# Nanobody design against a Cytophagales DUF4440 protein

The target was a DUF4440 domain-containing protein from Cytophagales.

Target sequence: MNKLQIMVFALVWGGLLATHTSANAQTHKKDMEKIQTLITTIVGAADSRNATTLEKHLHPEFRVVANRFGGDDAKVLPKKVYLDLIKAGKIGGDKRSIAIESIDVKDHIAVAKATLTGSKAVFTSFYQFVKNAQNEWLLINDMPLINAKN

Starting nanobody, numbered sequentially along the chain: QVQLVESGGGLVQAGGSLRLSCAASGRTFSINVMGWFRQAPGKEREFVAAIILIYDFTYYADSVKGRFTISRDNAKNTVYLQMNSLKPEDTAVYYCAAARGYENVKREENYNYWGQGTQVTVSS

All structures here were predicted, and every statement about binding rests on computed assessments of their interfaces rather than on measurement.

1. The first trial combined F57H in CDR2 with Y102V in CDR3. The binder's Phe57 lay against target Ala66, Phe69, Lys75 and Leu77, while its Tyr102 touched target Phe69, Ile146, Asn147 and Ala148 and formed a backbone hydrogen bond with Gly70. The variant scored far below the starting design and could not be placed reliably on the target. Losing aromatic surface on both sides of target Phe69 was a plausible cause, though the changes were not separated.

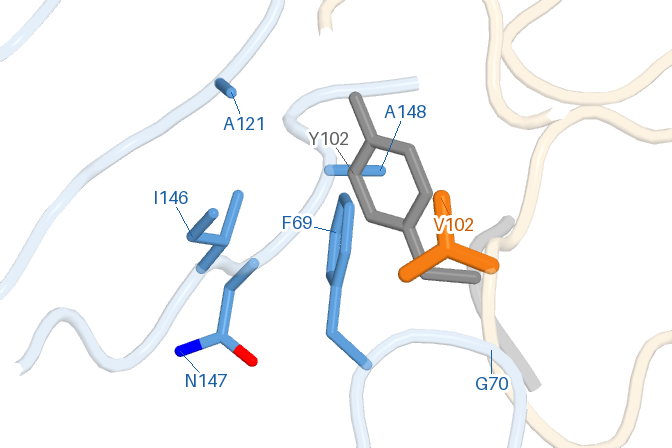
Y102V, overlaid on the starting pose near target Phe69, Gly70 and Ile146, with the old side chain gray, the new one orange and target residues blue. In every panel, a dashed line is a polar contact in that particular model; the text goes by what most predictions agree on, which may be fewer bonds.

2. D56E lengthened an acidic CDR2 residue that rested on target Leu85 and Lys90. Predicted binding was stronger than for the starting design, making this the current lead. Glu56 kept those contacts and added a salt bridge to Lys90, probably helped by its extra reach. Nearby CDR2 residues also gained packing, although binder Asn104 lost its hydrogen bond to target Asp72.

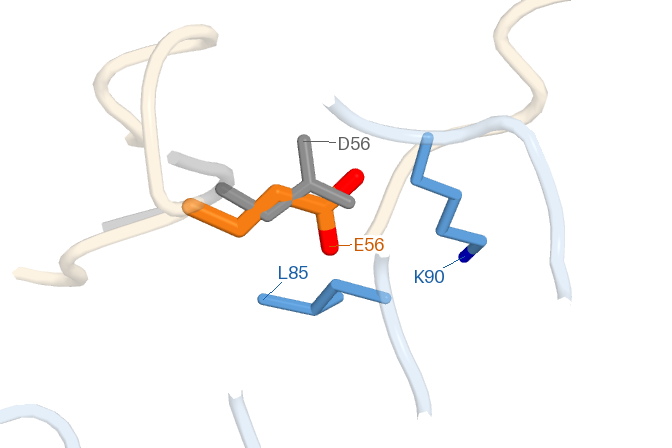
D56E beside target Leu85 and Lys90.

3. F57H was next paired with N104K in CDR3. Phe57 occupied its patch around target Phe69 and Leu77, whereas Asn104 only grazed target Gly70. The pair was predicted to diminish binding sharply, and no dependable binding arrangement emerged. Both variants with the smaller, more polar histidine had now behaved this way, casting suspicion on it without isolating it.

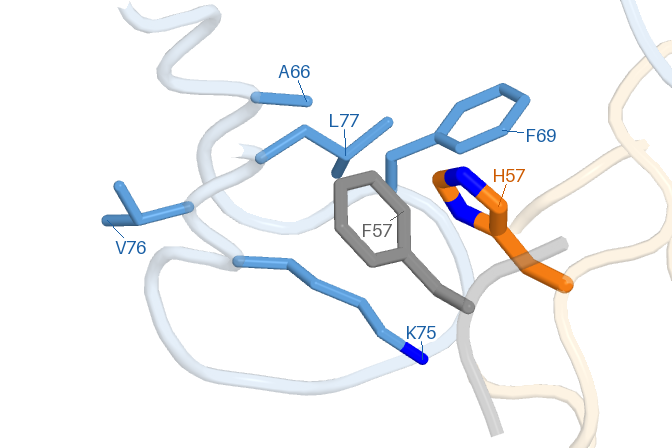
F57H among target Ala66, Phe69, Lys75 and Leu77.

4. I52T put a smaller, hydroxyl-bearing side chain in place of a CDR2 isoleucine that touched target Phe69. This variant scored above the current lead and replaced it. Thr52 still touched Phe69, and a few packing contacts elsewhere disappeared, so the contacts did not explain the gain. Less bulk may have let the loop settle more comfortably.

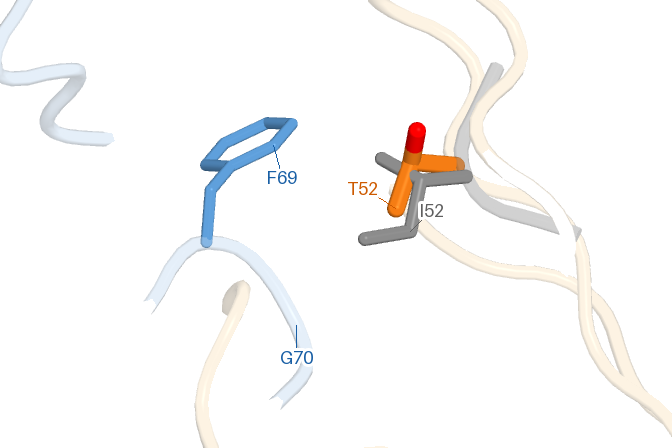
I52T near target Phe69 and Gly70.

5. F57L and Y59D changed two CDR2 aromatics together. Phe57 covered target Ala66, Phe69, Lys75 and Leu77; Tyr59 hydrogen-bonded to the target's Phe69 backbone and leaned on Gly70 and Lys75. Predicted binding was much weaker than for the current lead. Leu57 reached only Phe69 and Lys75, and Asp59 traded the tyrosine's contacts for a salt bridge to Lys75. The charge pair apparently could not make up for the lost rings.

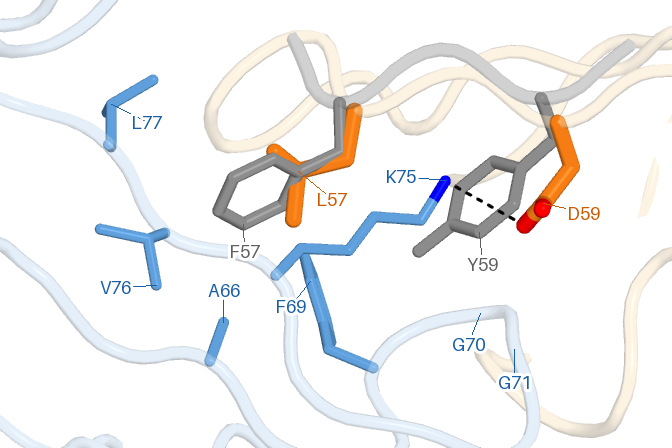
F57L and Y59D beside target Phe69, Gly70, Lys75 and Leu77.

6. E56Q removed the charge from binder Glu56, which in the current lead packed against target Leu85 and Lys90. The variant scored about level, and the glutamate stayed. Gln56 gave up Leu85 but still touched Lys90 and hydrogen-bonded to its backbone. Since glutamine and glutamate are similar in length, reach may have mattered more here than charge.

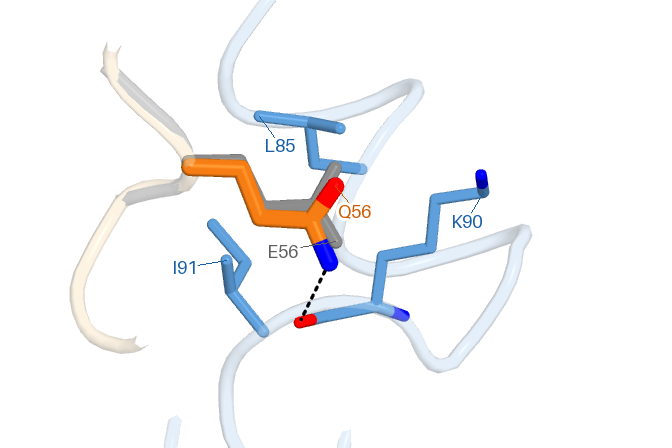
E56Q near target Leu85, Lys90 and Ile91.

7. S30T added a methyl group to a CDR1 serine that just brushed target Lys120 and Asn150. Predicted binding was essentially unchanged, and the change was not kept. Thr30 made no lasting contact with the target, consistent with a peripheral position.

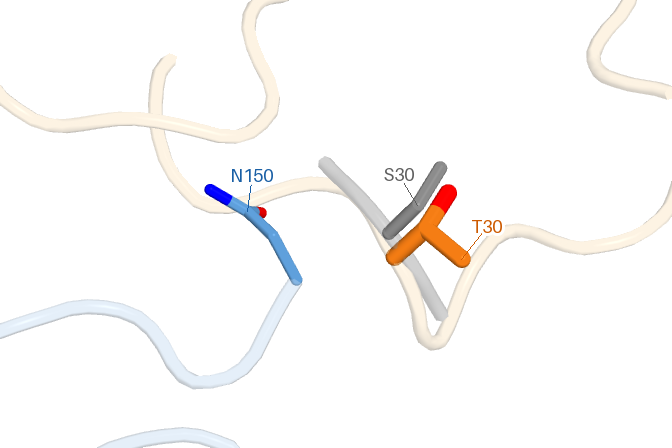
S30T near target Asn150.

8. This trial combined F57L with Y59M, replacing the binder rings that flanked target Phe69 and Lys75 with nonaromatic, hydrophobic side chains. The result scored far below the current lead. Leu57 lost target Ala66, while Met59 touched only Gly70 and, lacking a hydroxyl, lost the hydrogen bond to the Phe69 backbone. Hydrophobicity alone seemed insufficient, though either change could have been responsible.

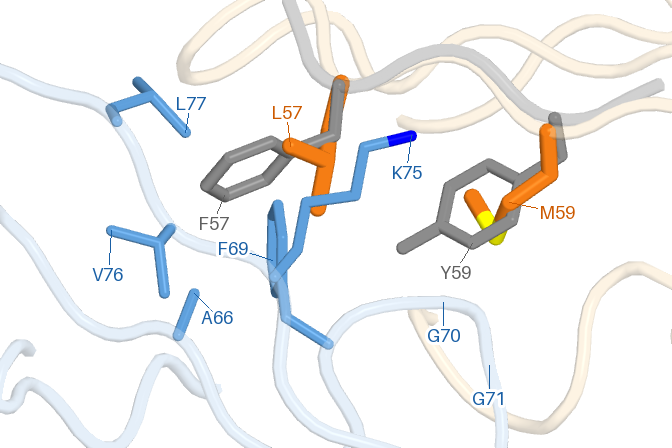
F57L and Y59M among target Ala66, Phe69, Gly70 and Lys75.

9. I54Q in CDR2 came with E103G in CDR3. Ile54 packed against target Phe69, Phe123 and Ile146, and Glu103 scarcely reached target Gly70. Together they were predicted to boost binding, and both passed into the current lead. Gln54 retained the phenylalanine contacts, and Gly103 remained marginal. Elsewhere, binder Glu56 regained its salt bridge to target Lys90, Phe57 reached target Val76, and Tyr59 reached target Gly71. The loops may have seated better, but neither change could be credited alone.

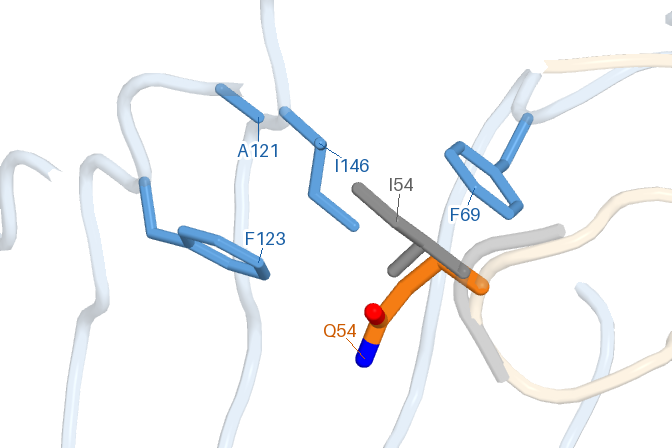
I54Q beside target Phe69, Phe123 and Ile146.

10. F57L was then made by itself, with Phe57 now spanning target Ala66, Phe69, Lys75, Val76 and Leu77. Against the current lead, predicted binding was much weaker. Leu57 missed Ala66 and Val76, and binder Ile31 lost its backbone hydrogen bond to target Lys120. This isolated the cost of leucine, suggesting that a broad, flat ring covered these target strands better than a branched side chain.

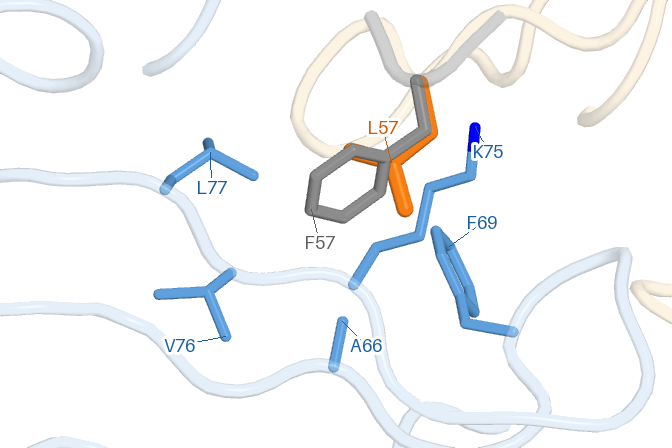
F57L among target Ala66, Phe69, Lys75, Val76 and Leu77.

11. T52I restored the original isoleucine where binder Thr52 touched target Phe69. It scored far below the current lead. Ile52 still met Phe69, but binder Gln54 came away from target Phe69 and Phe123, and Tyr55 shifted from target Val64 toward Phe69 and Ile91. As in trial 4, threonine was favored, probably through its effect on how neighboring residues sat.

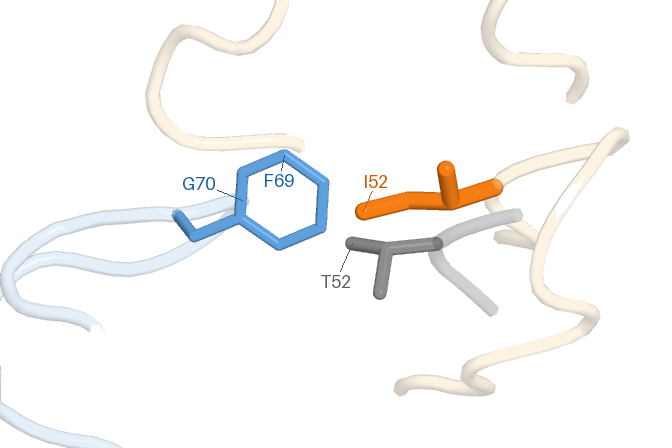
T52I near target Phe69 and Gly70.

12. N104T altered the CDR3 asparagine that, in the current lead, hydrogen-bonded to target Asp72. The change was predicted to diminish binding. Thr104 lost that bond and only skimmed target Gly70, perhaps because its hydroxyl could not reach as far as the amide had.

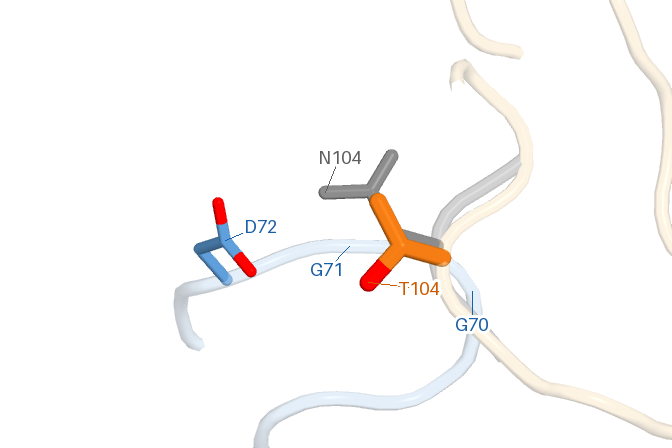
N104T beside target Gly70, Gly71 and Asp72.

13. Y55F and F57Y removed a hydroxyl from one CDR2 ring and added one to another. Tyr55 lay against target Val64, Leu77, Tyr82 and Ile146, and Phe57 against the patch around target Ala66. Predicted binding was far weaker than for the current lead. Yet Phe55 added target Phe123 and Pro144, and Tyr57, though losing Val76, hydrogen-bonded to the target backbone at Val64 and Lys75. Meanwhile, binder Phe29 lost its backbone hydrogen bond to target Lys120, and Glu56 its salt bridge. Local gains may have disturbed the wider fit, through either change or both.

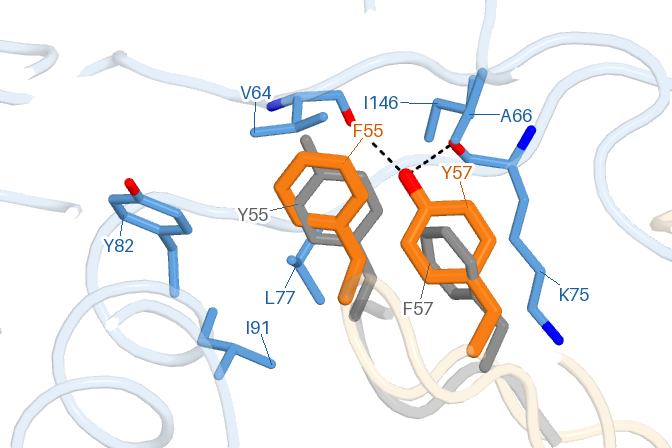
Y55F and F57Y among target Val64, Ala66, Lys75, Leu77 and Tyr82.

14. Y102W enlarged the CDR3 ring that rested on target Phe69, Ile146 and Ala148 and whose backbone bonded to Gly70. The variant scored far below the current lead. Trp102 kept these contacts and added target Ala121 and Asn147, but the Phe29 hydrogen bond, the Glu56 salt bridge and Phe57's contact with target Val76 all vanished. The larger ring may have nudged the binder out of position.

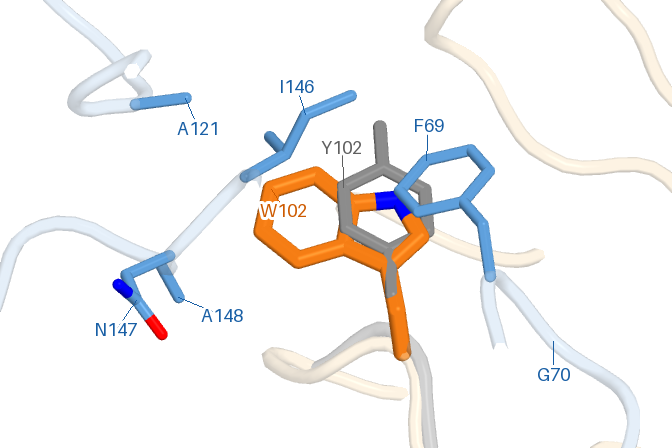
Y102W beside target Phe69, Ala121, Ile146 and Ala148.

15. I31E introduced a negative charge in CDR1, where the backbone of Ile31 hydrogen-bonded to target Lys120. Predicted binding was weaker than for the current lead. Glu31 held no stable target contact, despite the lysine's opposite charge, and the Glu56 salt bridge was lost too. Isoleucine may have helped hold the loop in a shape that presented its backbone to Lys120.

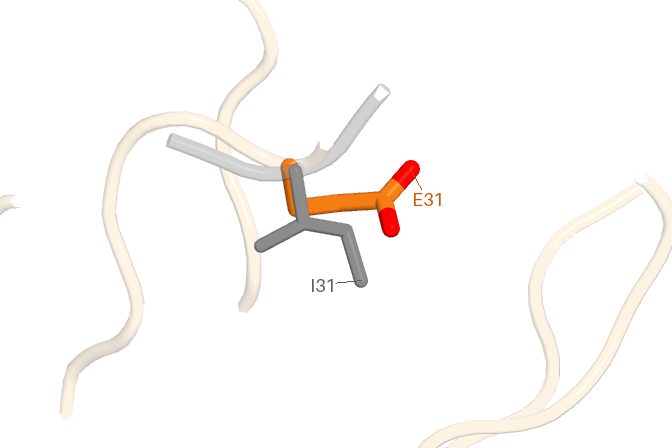
I31E, with no target residue close enough to be drawn.

The best design came from trial 9 and carried I52T, I54Q, D56E and E103G. It scored far above the starting nanobody, with a confidently predicted interface.

Final sequence: QVQLVESGGGLVQAGGSLRLSCAASGRTFSINVMGWFRQAPGKEREFVAAITLQYEFTYYADSVKGRFTISRDNAKNTVYLQMNSLKPEDTAVYYCAAARGYGNVKREENYNYWGQGTQVTVSS

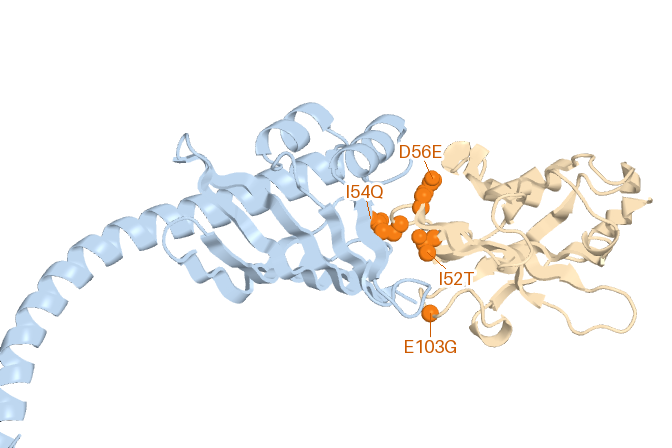
The final complex, with the target pale blue, the binder pale orange and side chains that differ from the start as orange spheres.

For this target, the predictions favored an interface built around its Phe69 and neighboring strands, carried mainly by the binder's CDR2. The clearest preferences were phenylalanine at binder position 57, compact threonine at 52, and tyrosine rather than tryptophan at 102. Tyr55 and Tyr59 also made broad contacts, though neither was changed alone, and Gln54 and Gly103 were supported only as a pair. Around the edge, the predictions favored glutamate or glutamine at 56 for target Lys90, asparagine at 104 for target Asp72, and isoleucine at 31 near target Lys120. They argued against shrinking the central aromatics, adding bulk at 52 or 102, and pursuing extra local contacts at the expense of the wider fit.